The binder covers a mostly loop-built surface of a Rhodobacterales protein annotated as a twin-arginine translocation pathway signal. The patch mixes prolines, alanines and exposed phenylalanines with acidic and amide side chains.

Target sequence: MTVSWVGQQAFGMALGATLLCANPVSAFVTAPCGPEFSPLTITEPWEESSRTFAEGAIRIFEIFIDPNVASGAALGILHPNAPGSDSYRTCTAIYAGDQFRYFAQAFVADATAVYDASVGLIITVPVAFADGNGPVMLRFAVNQATGVVRLL

Starting 94-residue minibinder: SDQSVEEVLEFAKELMPDAKDEVEELFEELLEAKTKKEAKDVGRKLRILSVRQNKKGNKFLVNLEFEEGNTMRLSFIDLKTGESASFSKSGIKN

This is the structural model for those sequences.
């Protein structure tokens, strides 16, 4: 039993499979930014490791916590908070896999964005893992109205 | 798997053609490092340089890792070709 995706090689994925179907196992997770997200860890040079979108309402940036491990990078996203929240802005992190798993690098300068009215701003960032396979395309949506970051 | 320092240096220069002199200076600094702190500082500088050079169209990784036996390893991986180069250096104290 499998769920189909764009390639549609084997549609017998499940009863009632949809075209939206098979999302390969995501290597990414979202979480609130941990304490390692700080000015000390923002990847230098800062102008190459951060980008702004939505006239500055959304900023993405890479941190790199330890230059001496193969996997020490994560992505930070500064974005508008949910309505009624205690602050106008919040920080969402994207990690590789479960809690605090880091990837090798996010190529923030190559990030692209497109707006979709149903989900928000869709941002795509090339990401490399330490195994040398890559880049993998990290895709996520930022909904400024709800303050939600959703992996795609 | 281990290559000579000179082979890895040439590999790194090909990955960073606009920064060959800086790559060479950082390799010299790394070869003089005696402690993990000194080696880590060079690793940080190499990572910064790689971010400048990986800008659009140029994709590679640089890794500095510490292994047992007071040894560090510097590796470069070209993500476009899958080729890699690395060398190790012992005598790196805590």
């Amino acid at each position: 039993m499998t769920v189909s995706w764009v390639g549609q090689q084997a549609f017998g994925m499940a009863l009632g499979a949809t075209l939206l179907c098979a999302n390969p196992v995501s290597a990414f997770v979202t979480a609130p930014c941990g304490p390692e997200f700080s000015p000390l860890t923002i990847t230098e040079p800062w102008e190459e490791s951060s980008r702004t979108f939505a006239e500055g309402a959304i900023r993405i940036f890479e941190i790199f916590i330890d230059p001496n491990v193969a996997s020490g990078a994560a992505l930070g996203i500064l974005h508008p908070n949910a309505p009624g929240s205690d602050s106008y802005r919040t920080c969402t992190a994207i990690y590789a896999g479960d809690q605090f798993r880091y990837f090798a690098q996010a190529f923030v300068a190559d990030a692209t964005a497109v707006y979709d009215a149903s989900v928000g701003l869709i941002i795509t960032v090339p990401v490399a893992f330490a195994d040398g396979n890559g880049p993998v395309m990290l895709r996520f949506a930022v909904n400024q109205a709800t303050g939600v970051v959703r992996l795609l | 798997s281990d290559q000579s320092v000179e082979e890895v240096l040439e590999f790194a220069k090909e990955l960073m053609p606009d920064a060959k002199d800086e790559v060479e200076e950082l390799f010299e600094e790394l070869l003089e490092a005696k402690t993990k702190k000194e080696a880590k500082d060079v690793g940080r500088k190499l990572r910064i340089l790689s971010v400048r050079q990986n800008k659009k169209g140029n994709k590679f990784l640089v890794n500095l890792e510490f292994e047992e036996g007071n040894t560090m390893r510097l590796s470069f991986i070209d993500l476009k070709t899958g080729e890699s180069a690395s060398f190790s250096k012992s005598g790196i104290k805590n």

All structures and binding effects here are computed, and only experiments could confirm them. The binder meets the target mainly through its third helix, the following loop and its first strand. Substitutions always refer to the binder, and each mutant is built from and compared with the template, the best design so far.

Binding-wise, A19D+R52K is predicted to be essentially unchanged, so the template stays. Lysine rests against target Pro45 as arginine did, probably because both have a long aliphatic stem. Neither residue at binder position 19 makes lasting contact with the target.

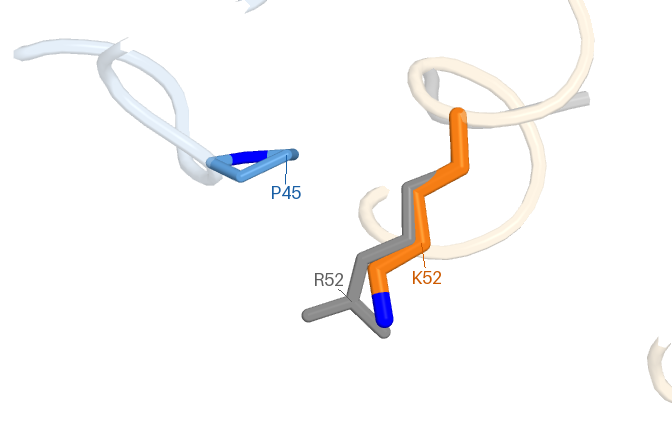
R52K beside target Pro45, with the old side chain gray, the new one orange and target residues blue. These views use one predicted model apiece and draw its polar contacts as dashes; only those that persist from model to model count as bonds in the text.

For R47K+L79I, predicted affinity falls. Binder Arg47, on helix 3, forms a salt bridge with target Glu62, lies against Phe64 and hydrogen-bonds to the Ala104 backbone. Lysine keeps Phe64 but trades the others for Pro67 and a hydrogen bond to Gln105. Binder Ile79 retains target Phe107 while shifting from Gly132 to Gly134. Either change could be responsible.

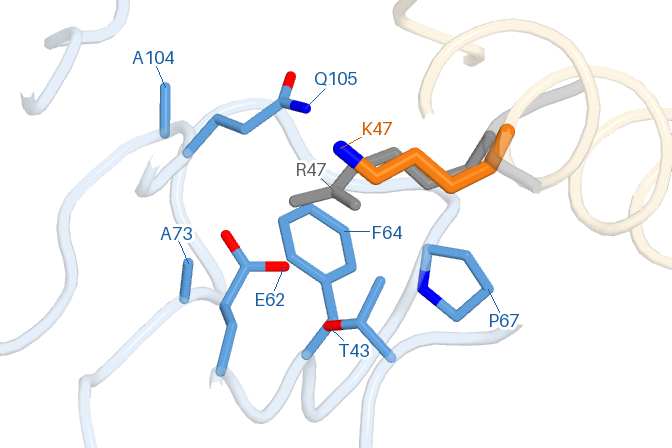
R47K with target Glu62, Phe64, Pro67, Ala104 and Gln105.

If K40M+K56E is tested, it should come out far behind the template. Methionine touches target Asn68 as lysine did, and binder position 56 has no stable contact either way, so the contacts do not explain the loss. Removing positive charge opposite an acidic target may contribute.

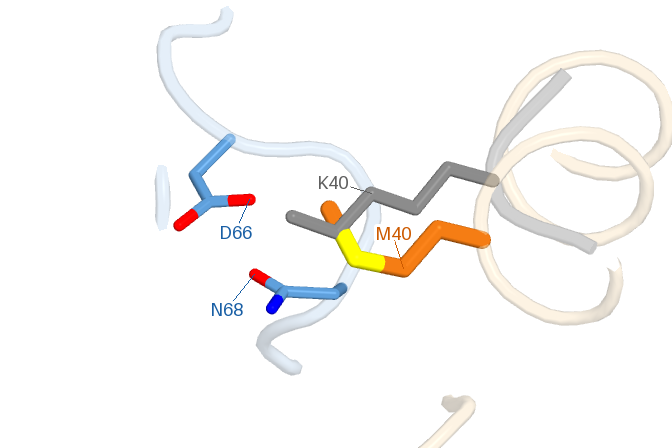
K40M with target Asp66 and Asn68.

When R47F+I48R is modeled, the complex is strongly destabilized, with no reliable binding arrangement. Phenylalanine cannot reproduce the polar bonds of binder Arg47, and a long, charged arginine replaces the compact isoleucine that lay against target Glu44.

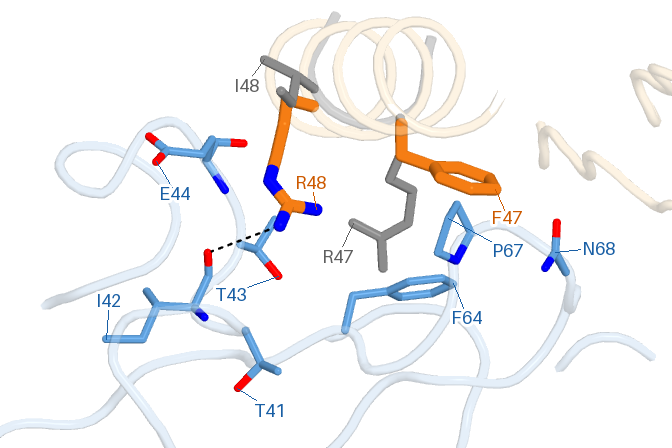
R47F+I48R with target Thr43, Glu44, Phe64 and Pro67.

In predicted binding, I48L+E65R is severely impaired, and its placement is uncertain. Leucine alters the branching of the side chain against target Glu44, while arginine reverses a charge on strand 1 that only grazed target Asn68 and Ala70. The two effects cannot be separated.

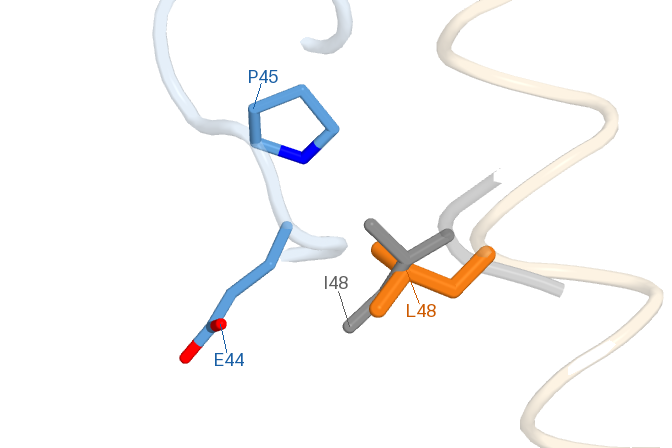
I48L with target Glu44 and Pro45.

For K56R+N63T, computed affinity stays about level, and the template is retained. Threonine on strand 1 sits against target Ala70 as asparagine did, suggesting this contact does not need an amide. Binder position 56 stays positive and still lacks a persistent partner.

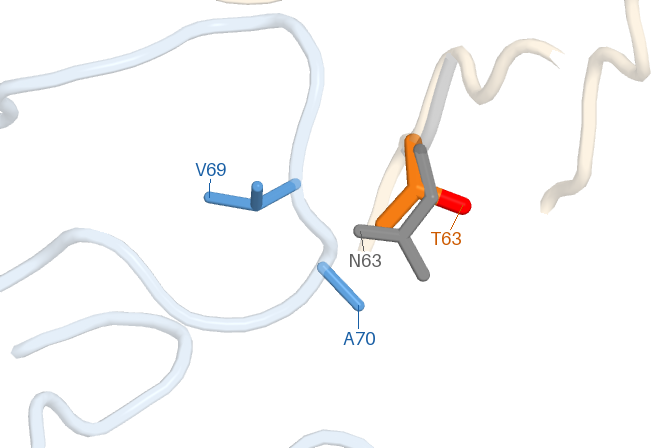
N63T with target Val69 and Ala70.

R47M+L64M is expected to finish well behind the template, without a dependable docking position. Methionine offers length but no charge for target Glu62, a plausible cost at binder position 47. However, binder Leu64, which skimmed target Pro67, Asn68 and Val69, changes too.

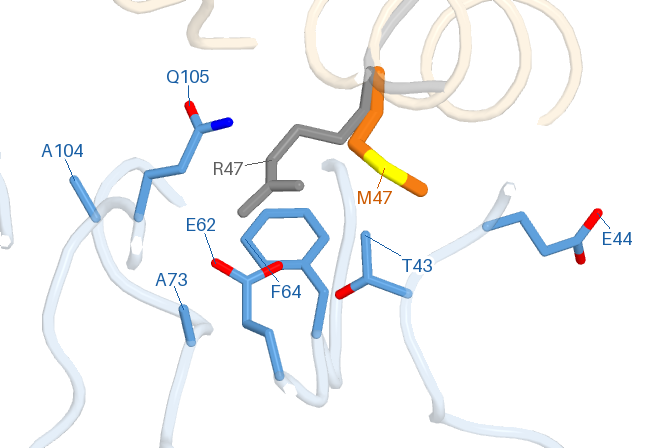
R47M overlaid on the template's pose, with target Glu62, Phe64 and Ala104.

Modeling V51R+N63M leaves the complex about as stable as before, and neither substitution is kept. Binder Val51 touched target Pro45; arginine also reaches Thr43 and Gln105 and pairs with Glu62. Methionine adds target Ala130 to the Ala70 contact. Meanwhile, binder Arg47 loses its bonds to target Glu62 and Ala104, so gains and losses may cancel.

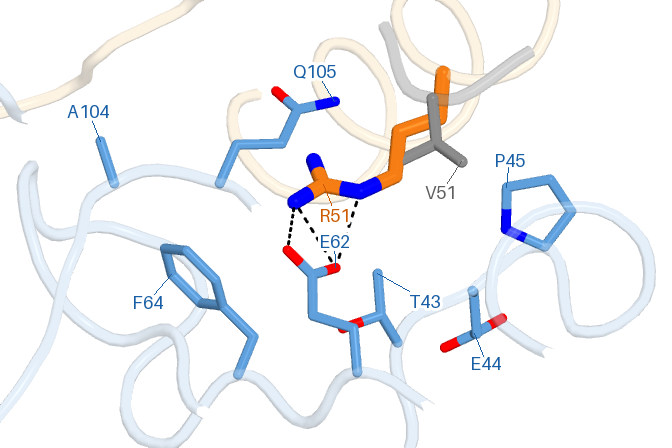
V51R with target Thr43, Pro45, Glu62 and Gln105.

Binding-wise, G43L+E65D is predicted to be impaired. The shorter aspartate loses glutamate's light contact with target Asn68 and Ala70, and binder Arg44 leaves target Pro67. Position 43 in the binder's helix gains bulk without gaining a partner. These small shifts offer no clear explanation.

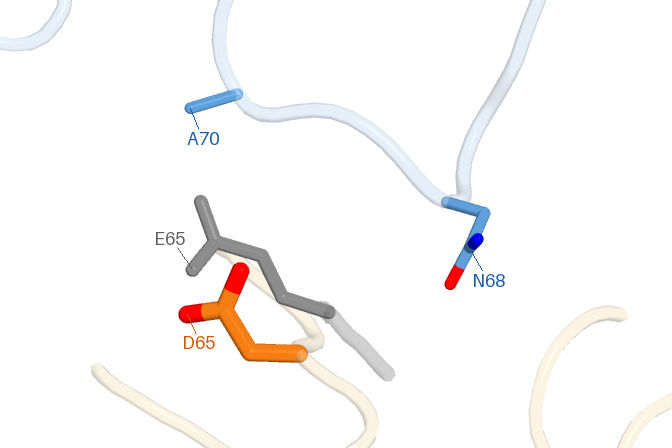
E65D with target Asn68 and Ala70.

For K59Q+F60Y, predicted affinity falls sharply, and no convincing complex emerges. Binder Lys59 lay against target Phe107 and formed a salt bridge with Asp110, which neutral glutamine cannot make. Binder Phe60 only brushed target Gln105, but an added hydroxyl might disturb the binder's own packing.

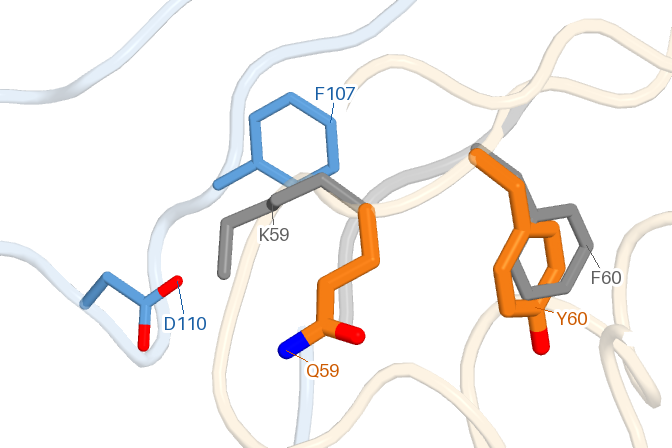
K59Q+F60Y with target Phe107 and Asp110.

If V51H+R52W is tested, it should trail the template by a wide margin; the model cannot place it reliably. Both original helix residues leaned on target Pro45. Rigid rings may fit here less easily than the flexible arginine and lysine tolerated earlier.

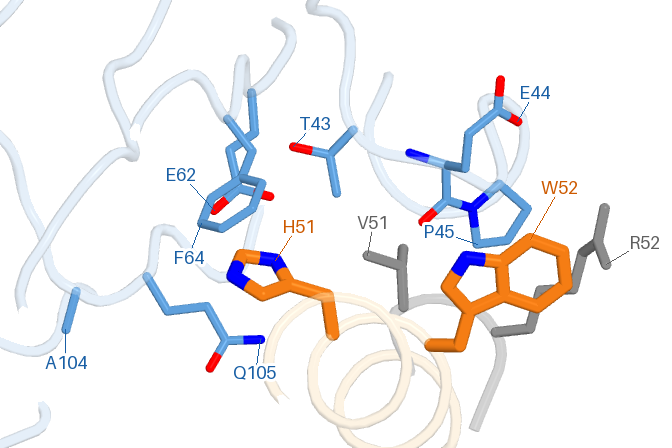
V51H+R52W with target Thr43, Glu44 and Pro45.

When K55V+L61K is modeled, the complex is greatly destabilized and has no well-defined geometry. Valine removes the binder loop's salt bridge to target Glu48, while lysine brings charge to a nonpolar contact between strand 1 and target Ala104. Either could be costly.

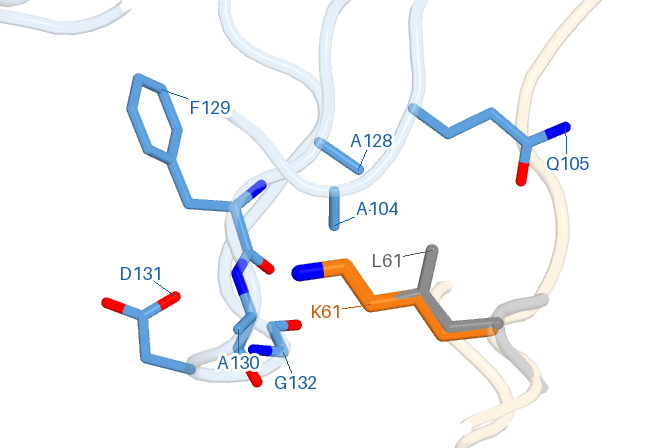
L61K overlaid on the template's pose, with target Ala104, Ala128 and Ala130.

In predicted binding, K40D+E65Q is improved, and it becomes the template. Aspartate hydrogen-bonds to target Asn68, which lysine merely touched. Glutamine stays in light contact with target Asn68 and Ala70, and now Val69. Along strand 1, binder Asn63 bonds to the target's Val69 backbone, the Leu64 backbone bonds to target Asn68, and Leu61 reaches target Ala128. Binder Arg47 loses its bond to target Ala104, and Arg44 leaves Pro67. Better polar pairing along this target loop may explain the gain, though neither substitution is isolated.

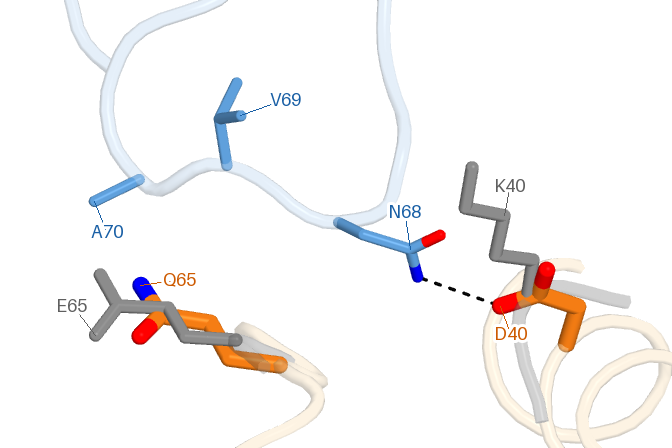
K40D+E65Q with target Asn68, Val69 and Ala70.

For I48A+I77F, computed affinity falls below that of the new template. Binder Ile48 spanned target Glu44 and Pro45, whereas alanine reaches only Glu44. Phenylalanine on strand 2 meets target Gly132 just as isoleucine did. Binder Arg47 regains its bond to target Ala104, but the Leu64 backbone bond to target Asn68 disappears. Thinner packing is one plausible cause.

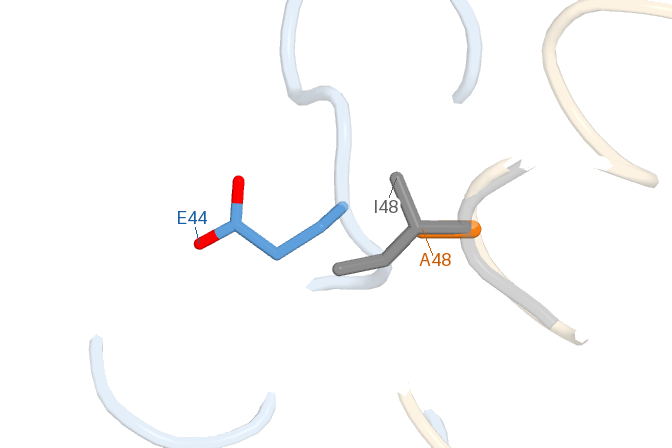
I48A with target Glu44, the earlier binder overlaid on the new pose.

K55R+Q65D is expected to come out behind the template. Arginine preserves the salt bridge to target Glu48 but loses lysine's contact with Ala109. Aspartate skims the same target loop as glutamine, yet binder Leu64 loses its bond to target Asn68, and the Asn63 bond moves from target Val69 to Ala70. Restoring an acid here may unsettle that pairing.

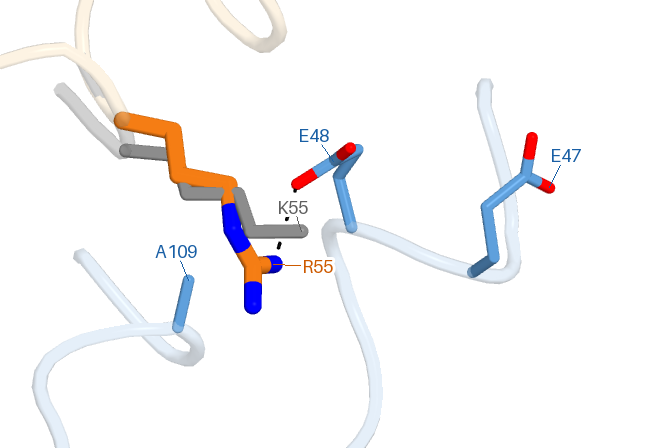
K55R with target Glu47, Glu48 and Ala109.

Modeling K55E+F66M strongly destabilizes the complex, leaving its arrangement unresolved. Glutamate puts a like charge where lysine paired with target Glu48, probably causing repulsion. Methionine also removes the binder's aromatic ring from against target Asn68.

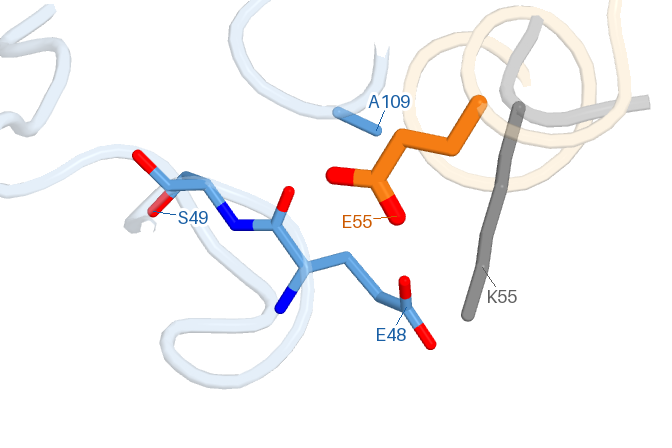
K55E overlaid on the template's pose, with target Glu48, Ser49 and Ala109.

Binding-wise, R47Y+L61M is predicted to be heavily impaired, with no trustworthy placement. Tyrosine cannot maintain arginine's salt bridge to target Glu62, and methionine reshapes leucine's contact with target Ala104 and Ala128. Every uncharged replacement at binder position 47 has fared poorly, though always alongside another substitution.

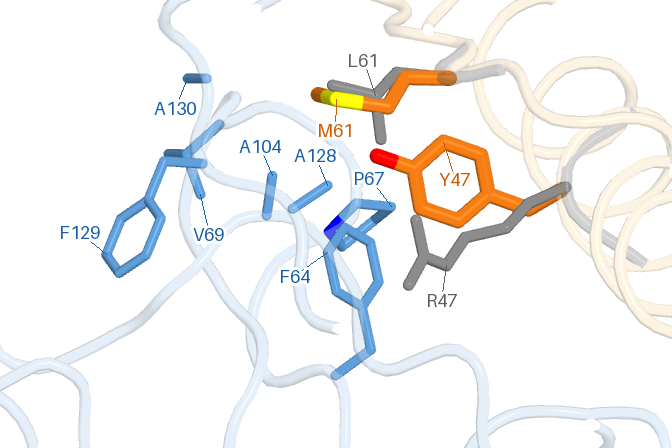
R47Y+L61M overlaid on the template's pose, with target Phe64, Ala104 and Ala128.

For R47K+K59H, predicted affinity rises, and this mutant becomes the template. Lysine gives up target Glu62 and Phe64 for a hydrogen bond to Gln105. Histidine keeps target Phe107, adds Pro126 and Pro135, and exchanges the Asp110 salt bridge for a hydrogen bond. The backbones of binder Lys56 and Gly57 now also bond to target Asp110, and binder Asn54 bonds to Gln105, although Asn63 loses its bond to target Val69. Since R47K appeared in an earlier losing pair, a better-seated loop around histidine is an attractive explanation, but the templates differ and neither substitution is tried alone.

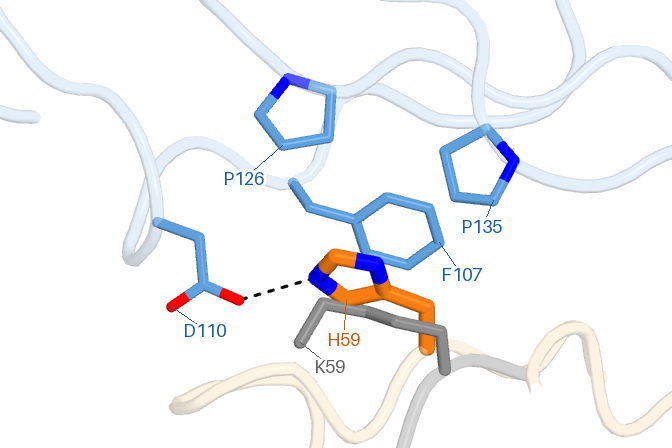
K59H with target Phe107, Asp110, Pro126 and Pro135.

The best design overall carries K40D+R47K+K59H+E65Q. It is predicted to bind far better than the starting design, through a confidently modeled interface.

Final sequence: SDQSVEEVLEFAKELMPDAKDEVEELFEELLEAKTKKEADDVGRKLKILSVRQNKKGNHFLVNLQFEEGNTMRLSFIDLKTGESASFSKSGIKN

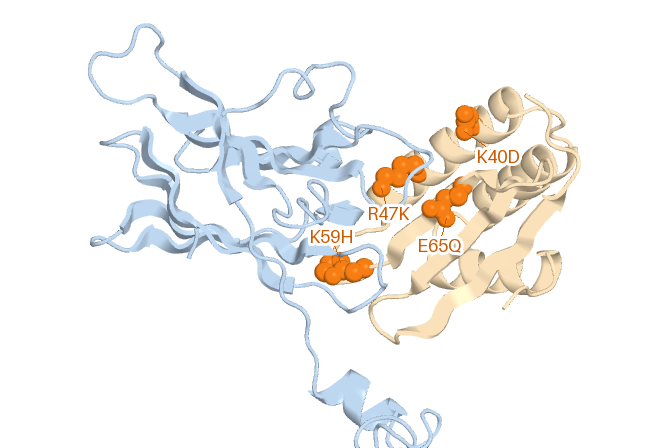
The final complex, with the target pale blue, the binder pale orange and side chains that differ from the start as orange spheres.

On this target, the predictions favor polar anchors around a snug nonpolar center, with the caveat that all substitutions come in pairs. For the anchors, they favor binder Asp40 and the Leu64 backbone bonding to target Asn68, with neutral Gln65 nearby. They also favor a positive side chain at binder position 47, ending as lysine toward target Gln105, and Lys55 opposite target Glu48. Binder His59 supplies both a hydrogen bond to target Asp110 and a ring against Phe107, Pro126 and Pro135.

For packing, the predictions favor binder Ile48 over target Glu44 and Pro45, Leu61 against target Ala104 and Ala128, and Leu79 against target Phe107. Binder positions 51, 52 and 63 appear to allow some variation. The changes to avoid are uncharged residues at binder position 47, loss of positive charge at 55, replacement of Ile48 or Leu61, rings at both 51 and 52, and aspartate at 65.